How can a small helical protein grip a surface where hydrophobic side chains lie among charges and exposed loop backbone? It has to cover the nonpolar patches while offering partners to the polar groups it takes out of water. The target here is a MutL C-terminal dimerisation domain-containing protein from Flavobacteriaceae. All structures and binding effects below are inferred by computation, not observed in experiments.

Target sequence: MYVGLKGTQIATNPATPNNNTPATEAIEFESDEITGSLFPTSDHDSEFTTFQLQQKYIVSAIKNGMLVIHQHLAHYRVLYEELLKNITVQEAVSQQLLFPLQLQFSKPDLEILHKIQEQLEHTGFAFAETTSEHLEIKGIPVAVTESQTETILEQLVSDIREEVPDAGFSQNDLLAKSMAKSMAIKTGTALNKEAQEHLVHRLFACKEPSVSPDNKPVLVTIDTNELDKKFN

Starting 78-residue minibinder: SELAREIRERIRELREQISILLQRDIAAQIELHDVEQNPGKYPPSRKRELEEFIARTEAEVAALKREVRELKRILKQL

Folding the sequences together gives this model.
């Protein structure tokens, strides 16, 4: 059974607004014994190595074996926690577009987007002009490109339309899940070494690094005892 | 000391900048993959634009990481 990441959940600290990696440097990251035992260092001065496997997984050596991370599910978890925090504290980093995007939506879709416009602005969108037939965007979240924007918003509208009323779910949670899933790395995306290490670092700064927002496992470990049995 | 505190604050600022740049780099890699899988969906120049952005971004990250390493070396000397 997978147990080794409990300590990373204490790293979430809301004390640093405008920080998209809030837990990694805001806490005296006393690498809890679990986090420290997984990696030799936690402050980025290490030479530890990751590599991508089939552009679907990130693999790293750890003290007692190897760690295999599902890159899509890891990025989904990282983005979800960052989006949800930003919506909740009403703080987000936005990148200004050189030219505003003009996107076409049906009138019913625009009505949905208008109702959540304030929450979208807390994810990093900045809107300039909205008409009955189009939406003008002058800023987007740091983790999004211009070409992804229409797809993200279309999927969000679709997810809102499909949501069954649920007294236990907030609209903030739906927004964070929908956007994070649309923004997350897909299988086949190449990551250089720096990006791989950055994603792993952000993952272990999450409150729940071992599960996706949809409760799927994000990572597994294969210890040396398991490997030794394979060769005996 | 006051100098040590200022150096630690500068390192924190640099790491924050690096994080933002790497998030942009990952988003660009995602789009580059889509450009390669669906070339008719994008203008012909888009692949080159993304490759140039990625190269510039990675160079900037490398420069900021060098600055962090230098500041950490100074901090150890107090």
């Amino acid at each position: 059974m997978y147990v080794g990441l409990k300590g990373t959940q204490i790293a979430t600290n809301p004390a640093t607004p405008n920080n998209n990696t809030p837990a990694t440097e805001a806490i005296e990251f006393e690498s809890d014994e679990i986090t420290g035992s997984l990696f030799p260092t936690s402050d980025h001065d290490s030479e530890f190595t990751t590599f991508q496997l089939q552009q679907k997984y990130i693999v790293s050596a750890i003290k007692n074996g190897m760690l295999v991370i599902h890159q899509h599910l890891a990025h989904y978890r990282v983005l979800y926690e960052e989006l949800l925090k930003n919506i909740t504290v009403q703080e987000a980093v936005s990148q200004q577009l050189l030219f505003p995007l003009q996107l076409q939506f049906s009138k019913p879709d625009l009505e949905i987007l208008h109702k959540i416009q304030e929450q979208l602005e807390h994810t990093g969108f900045a809107f300039a002009e909205t008409t009955s037939e189009h939406l003008e965007i002058k800023g987007i979240p740091v983790a999004v490109t211009e070409s992804q924007t229409e797809t993200i918003l279309e999927q969000l509208v679709s997810d809102i339309r499909e949501e069954v009323p649920d007294a236990g779910f907030s609209q903030n949670d739906l927004l964070a899940k929908s956007m994070a899933k649309s923004m997350a790395i897909k299988t086949g995306t190449a990551l250089n070494k720096e990006a791989q290490e950055h994603l792993v670092h952000r993952l272990f700064a999450c409150k729940e690094p071992s599960v996706s927002p949809d409760n799927k496992p994000v990572l597994v470990t294969i210890d040396t005892n398991e490997l030794d049995k394979k060769f005996n | 000391s006051e100098l040590a505190r200022e150096i630690r604050e500068r390192i924190r600022e640099l790491r924050e900048q690096i994080s933002i740049l790497l998030q942009r780099d990952i988003a660009a890699q995602i789009e580059l993959h889509d450009v390669e899988q669906n070339p008719g969906k994008y203008p012909p120049s888009r692949k080159r634009e993304l490759e140039e952005f990625i190269a510039r971004t990675e160079a900037e990250v490398a420069a900021l990481k060098r600055e962090v390493r230098e500041l950490k070396r100074i901090l150890k000397q107090l």

Each design is made from and compared with the reference, the best design so far. Target residues are identified as such; all others belong to the binder.

## Design 1

What does S19T+L22T+I30Y do in helix 1?

It gives a far poorer predicted binder, with no reliable pose. In the reference, Ser19 grazes target His198, Leu22 rests against target Glu194 and His198, and Ile30 meets target Ile185. Threonine may cover too little at 22, or tyrosine may crowd position 30.

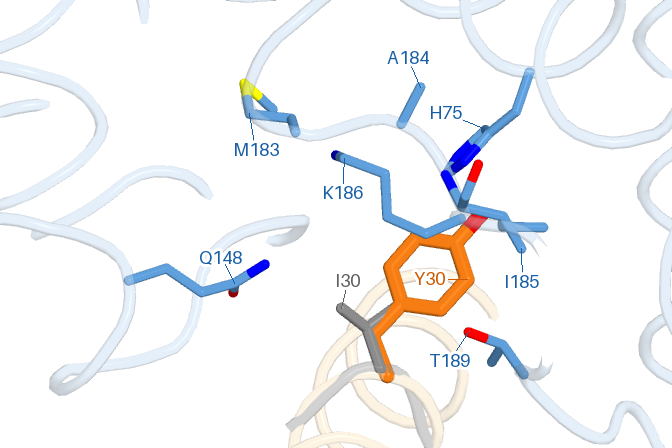
I30Y, overlaid on the reference pose near target Ile185, with the old side chain gray, the new one orange and target residues blue. The close-ups each come from a single predicted structure, whose polar contacts are dashed; some don't hold up in repeat predictions, and the text doesn't count them.

## Design 2

How does Q23S+K65H, one substitution per helix, fare?

It ranks far lower. Gln23 lies against target Arg202, which the shorter serine hardly reaches. His65 meets target Met1, giving up lysine's salt bridge to target Glu194. The binder shifts and loses packing with target Thr145 and Ser147, so several losses may contribute.

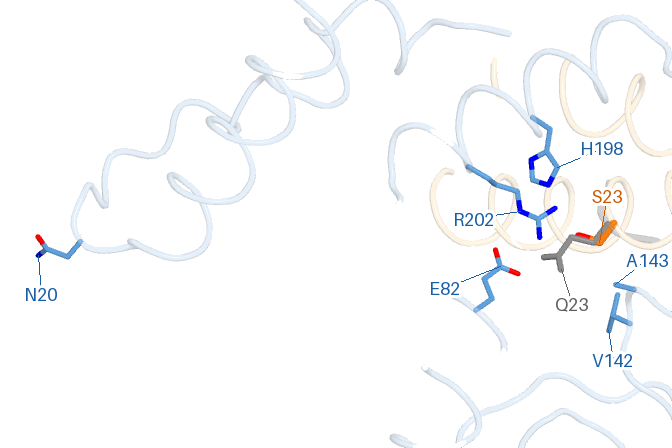
Q23S beside target His198 and Arg202.

## Design 3

What follows from A27V+E31S in helix 1?

The design ranks far lower and cannot be placed with confidence. Ala27 normally sits against target Ala143, and Glu31 against target Thr145. Branched valine may be too bulky for the first contact, or serine too short for the second.

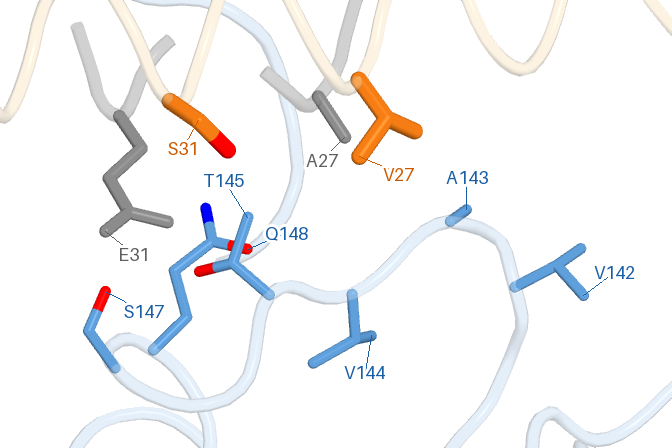
A27V+E31S near target Ala143 and Thr145.

## Design 4

Where does Q23K+I30K+Y42F rank?

Far lower, and its pose is uncertain. Lysines replace Gln23, next to target Arg202, and Ile30, on target Ile185, suggesting charge repulsion and costly charge burial. In the binder's loop, Tyr42, which contacts target Ser147, also loses its hydroxyl.

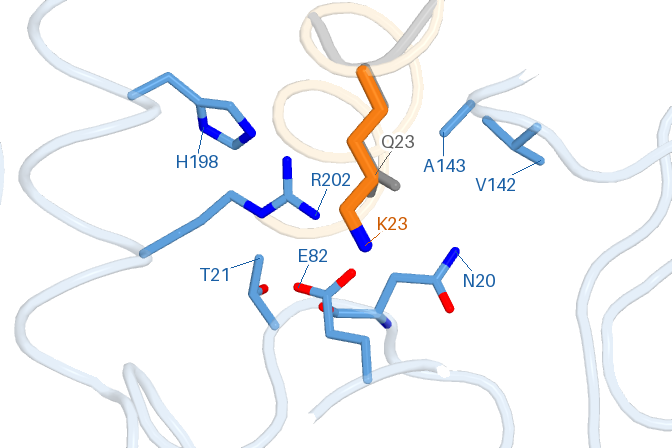
Q23K, overlaid on the reference pose near target Glu82 and Arg202.

## Design 5

What is the effect of E16F+Q23D+T57V?

This is a better predicted binder and becomes the reference. Where Gln23 simply rests against target Arg202, Asp23 forms a salt bridge and also hydrogen-bonds to target His198, in a shifted pose. These bonds plausibly outweigh the nearby negative charge of target Glu82. Glu16's faint contact with target Asn18 disappears, and neither Phe16 nor helix 2's Val57 touches the target steadily, though indirect contributions remain possible.

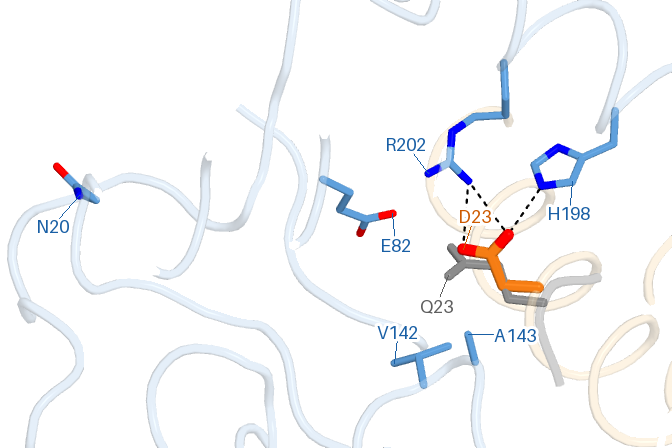
Q23D among target Glu82, His198 and Arg202.

## Design 6

How does S19A+E31M+K65L compare?

It ranks lower. Position 19 stays marginal. Met31 still lies against target Thr145 but cannot keep glutamate's hydrogen bonds to target Thr145 and Ser147, while Leu65 drops the salt bridge to target Glu194. Nonpolar replacements apparently serve these polar partners less well.

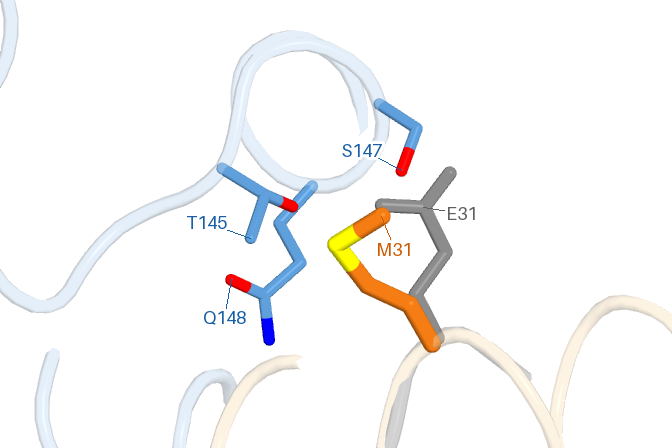
E31M beside target Thr145 and Ser147.

## Design 7

What happens when I20W+I26F adds aromatic rings to helix 1?

The result is a far poorer predicted binder. Position 20 trades target Leu5 and Val142 for target Ile10. Phe26 keeps isoleucine's contacts with target Ile185 and Ala195 and adds target His75, His198 and Leu199. The rings may force a less favorable pose despite the extra contact.

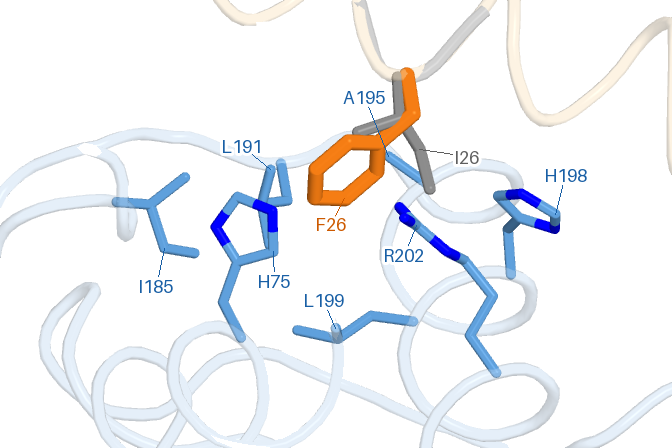
I26F near target His75 and Ala195, with the old binder overlaid on the new pose.

## Design 8

Does F16D+D23T in helix 1 change the ranking?

Yes, the design ranks lower. Asp16 only brushes target Pro14 and Ala15. Thr23 touches target Val142 and Ala143 and hydrogen-bonds to target His198 and Arg202, but lacks aspartate's salt bridge. The missing charge may matter, although Ile26 also slips off target Ile185.

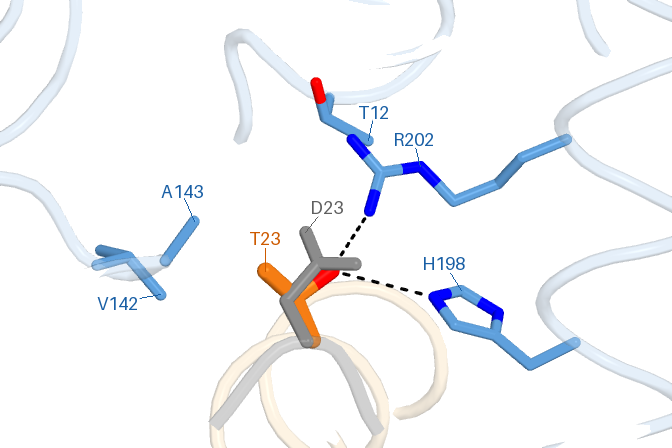
D23T beside target His198 and Arg202.

## Design 9

What comes of F16W+I26R in helix 1?

It ranks far lower, without a dependable pose. Phe16 has no steady partner to lose, whereas Ile26 sits against target Ile185 and Ala195. A charged arginine in that nonpolar setting is the likelier problem.

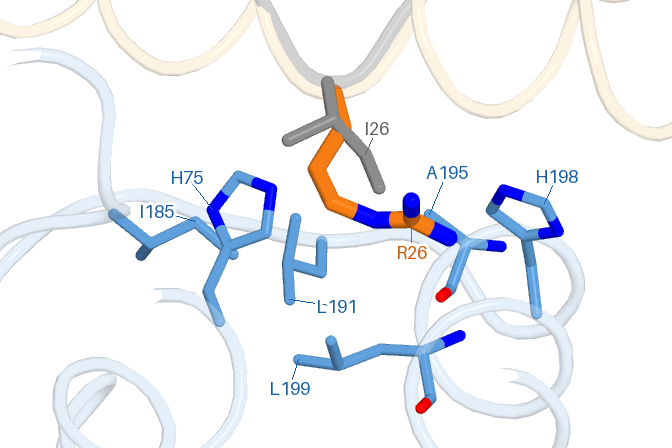
I26R, overlaid on the reference pose near target Ile185 and Ala195.

## Design 10

How does I30Q+R56A fare?

It ranks higher and is carried forward as the reference. Gln30 retains isoleucine's contact with target Ile185, adds packing against target Lys186, and hydrogen-bonds to that residue's backbone and to target Thr189. Its amide seems well suited to this loop. As the pose adjusts, Arg15 gains a salt bridge to target Asp45 and Ile26 leaves target Ile185. Position 56, in helix 2, has no steady contact either way, but its contribution cannot be separated.

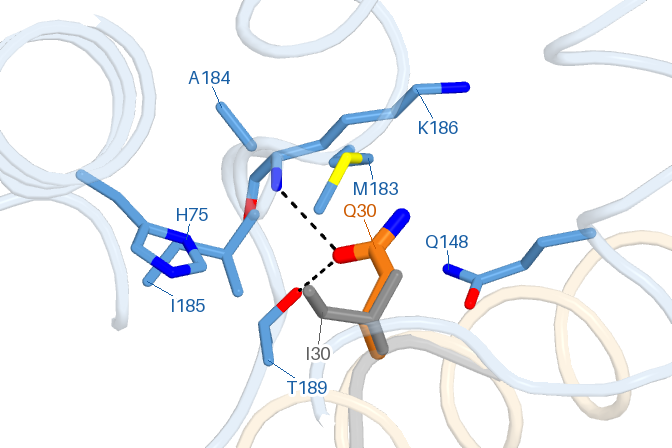
I30Q beside target Ile185, Lys186 and Thr189.

## Design 11

Where does I20L+L22M+A28L, all in helix 1, land?

It is a poorer predicted binder. Leu20 keeps target Val93 but loses target Val142, Met22 adds target Ala195, and position 28 remains peripheral. Ile26 leaves target Leu191, while Arg24 gains hydrogen bonds to the target backbone. These mixed changes do not clearly explain the result.

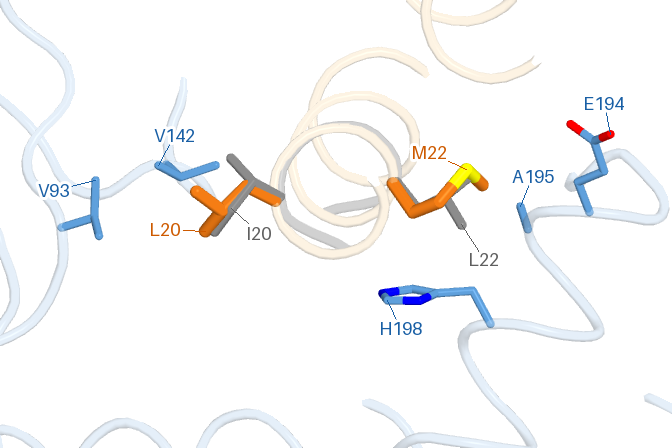
I20L+L22M near target Val93 and His198, with the old binder overlaid on the new pose.

## Design 12

What do the adjacent histidines of D23H+R24H do?

They give a far poorer predicted binder with no trustworthy placement. Mostly neutral histidine is unlikely to replace Asp23's salt bridge to target Arg202. It may also fail to reproduce Arg24's hydrogen bond to target Gln95 and packing against target Val142.

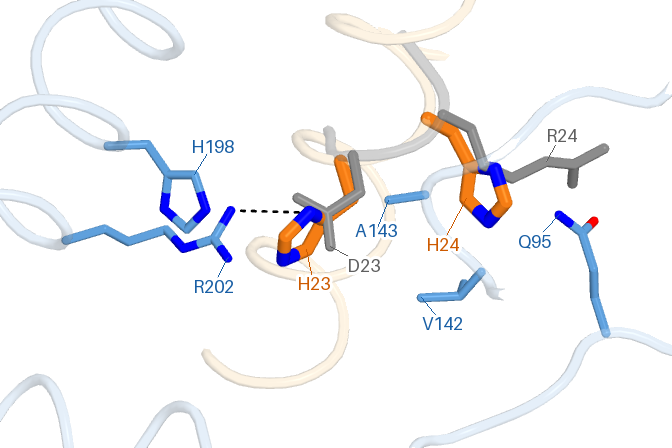
D23H+R24H near target Gln95 and Arg202.

## Design 13

How does D23I+R24K compare at those positions?

This pair ranks far lower, and its pose is unresolved. Isoleucine's side chain cannot hydrogen-bond to target His198 or pair with target Arg202. Lysine preserves the charge at 24, but that is not enough in this combination.

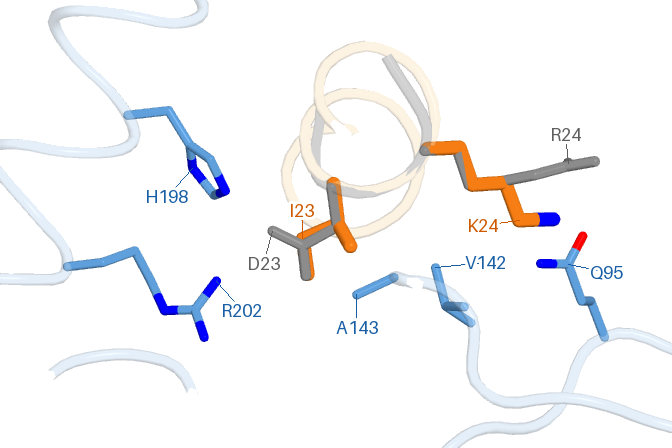
D23I+R24K, overlaid on the reference pose near target Gln95 and Arg202.

## Design 14

What is the outcome of R24Y+Q30M+V68G?

The design ranks lower. Tyr24 lies against target Gln95 without arginine's hydrogen bond. Met30 contacts target Met183, Ala184 and Ile185 but forfeits glutamine's hydrogen bonds. Gly68, like valine, is peripheral, yet may loosen helix 2. Arg15 and Lys72 also lose their salt bridges to target Asp45, and new packing around target Phe39 apparently fails to compensate.

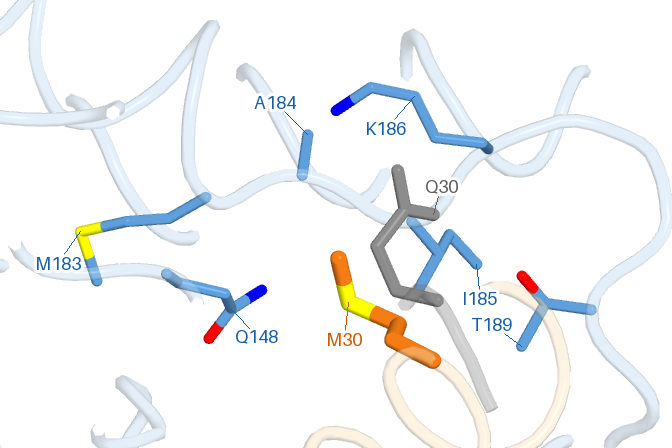
Q30M beside target Met183, Ala184 and Ile185.

## Design 15

How does Q30E+K65R+K72R, spanning both helices, rank?

Far lower. Glu30 keeps the loop hydrogen bonds and adds a salt bridge to target Lys186, and Arg65 still pairs with target Glu194. However, position 72 switches from target Asp43 and Asp45 to target Asp32, and Arg15 moves there too. That rearrangement may be costly, but the contacts offer no clear explanation.

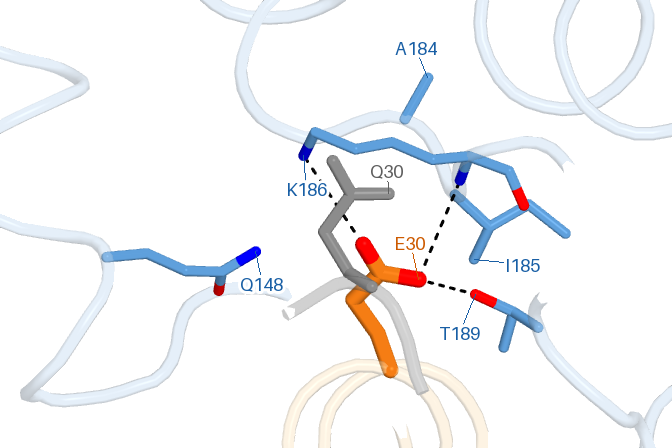
Q30E beside target Lys186 and Thr189.

## Design 16

What does R24H+I26L do in helix 1?

It yields a far poorer predicted binder. His24 keeps target Val142 but loses the hydrogen bond to target Gln95. Leu26 contacts target His75 instead of target Leu191 and Ala195. Ala27 and Glu31 lose their packing too, suggesting that the helix sits less snugly.

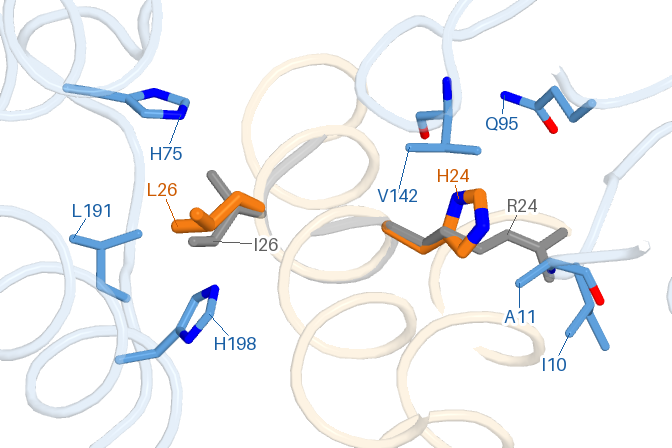
R24H+I26L near target His75 and Gln95, with the old binder overlaid on the new pose.

## What the target wants

Design 10 is the best overall. It carries E16F+Q23D+I30Q+R56A+T57V, ranks far higher than the start, and has a confidently predicted interface.

Final sequence: SELAREIRERIRELRFQISILLDRDIAAQQELHDVEQNPGKYPPSRKRELEEFIAAVEAEVAALKREVRELKRILKQL

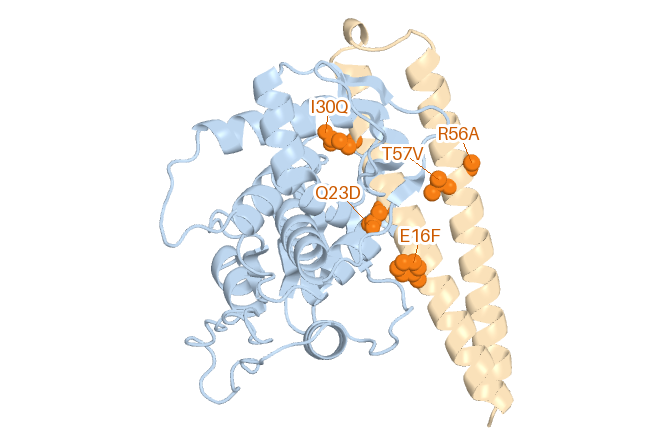
The final complex, with the target pale blue, the binder pale orange and side chains that differ from the start as orange spheres.

The predictions favor a helix 1 with aliphatic packing: Ile20 on target Val93 and Val142, Leu22 on target Glu194 and His198, Ile26 on target Leu191 and Ala195, and small Ala27 on target Ala143. Around these, they favor an acid at 23 for target His198 and Arg202, arginine at 24 for target Gln95, a neutral amide at 30 for target Lys186 and Thr189, and glutamate at 31 for target Thr145 and Ser147.

Lys65 pairs with target Glu194, while Arg15 and Lys72 engage the acidic loop around target Asp45. His33 bonds to the backbone of target Thr187 and Gly188, and Glu58 to target Asn192, though neither is varied.

The predictions disfavor designs that remove these polar partnerships, put aromatic rings at 20, 26 or 30, or introduce charge at 26 or 30. Because the substitutions always come in groups, each single-position preference remains an inference.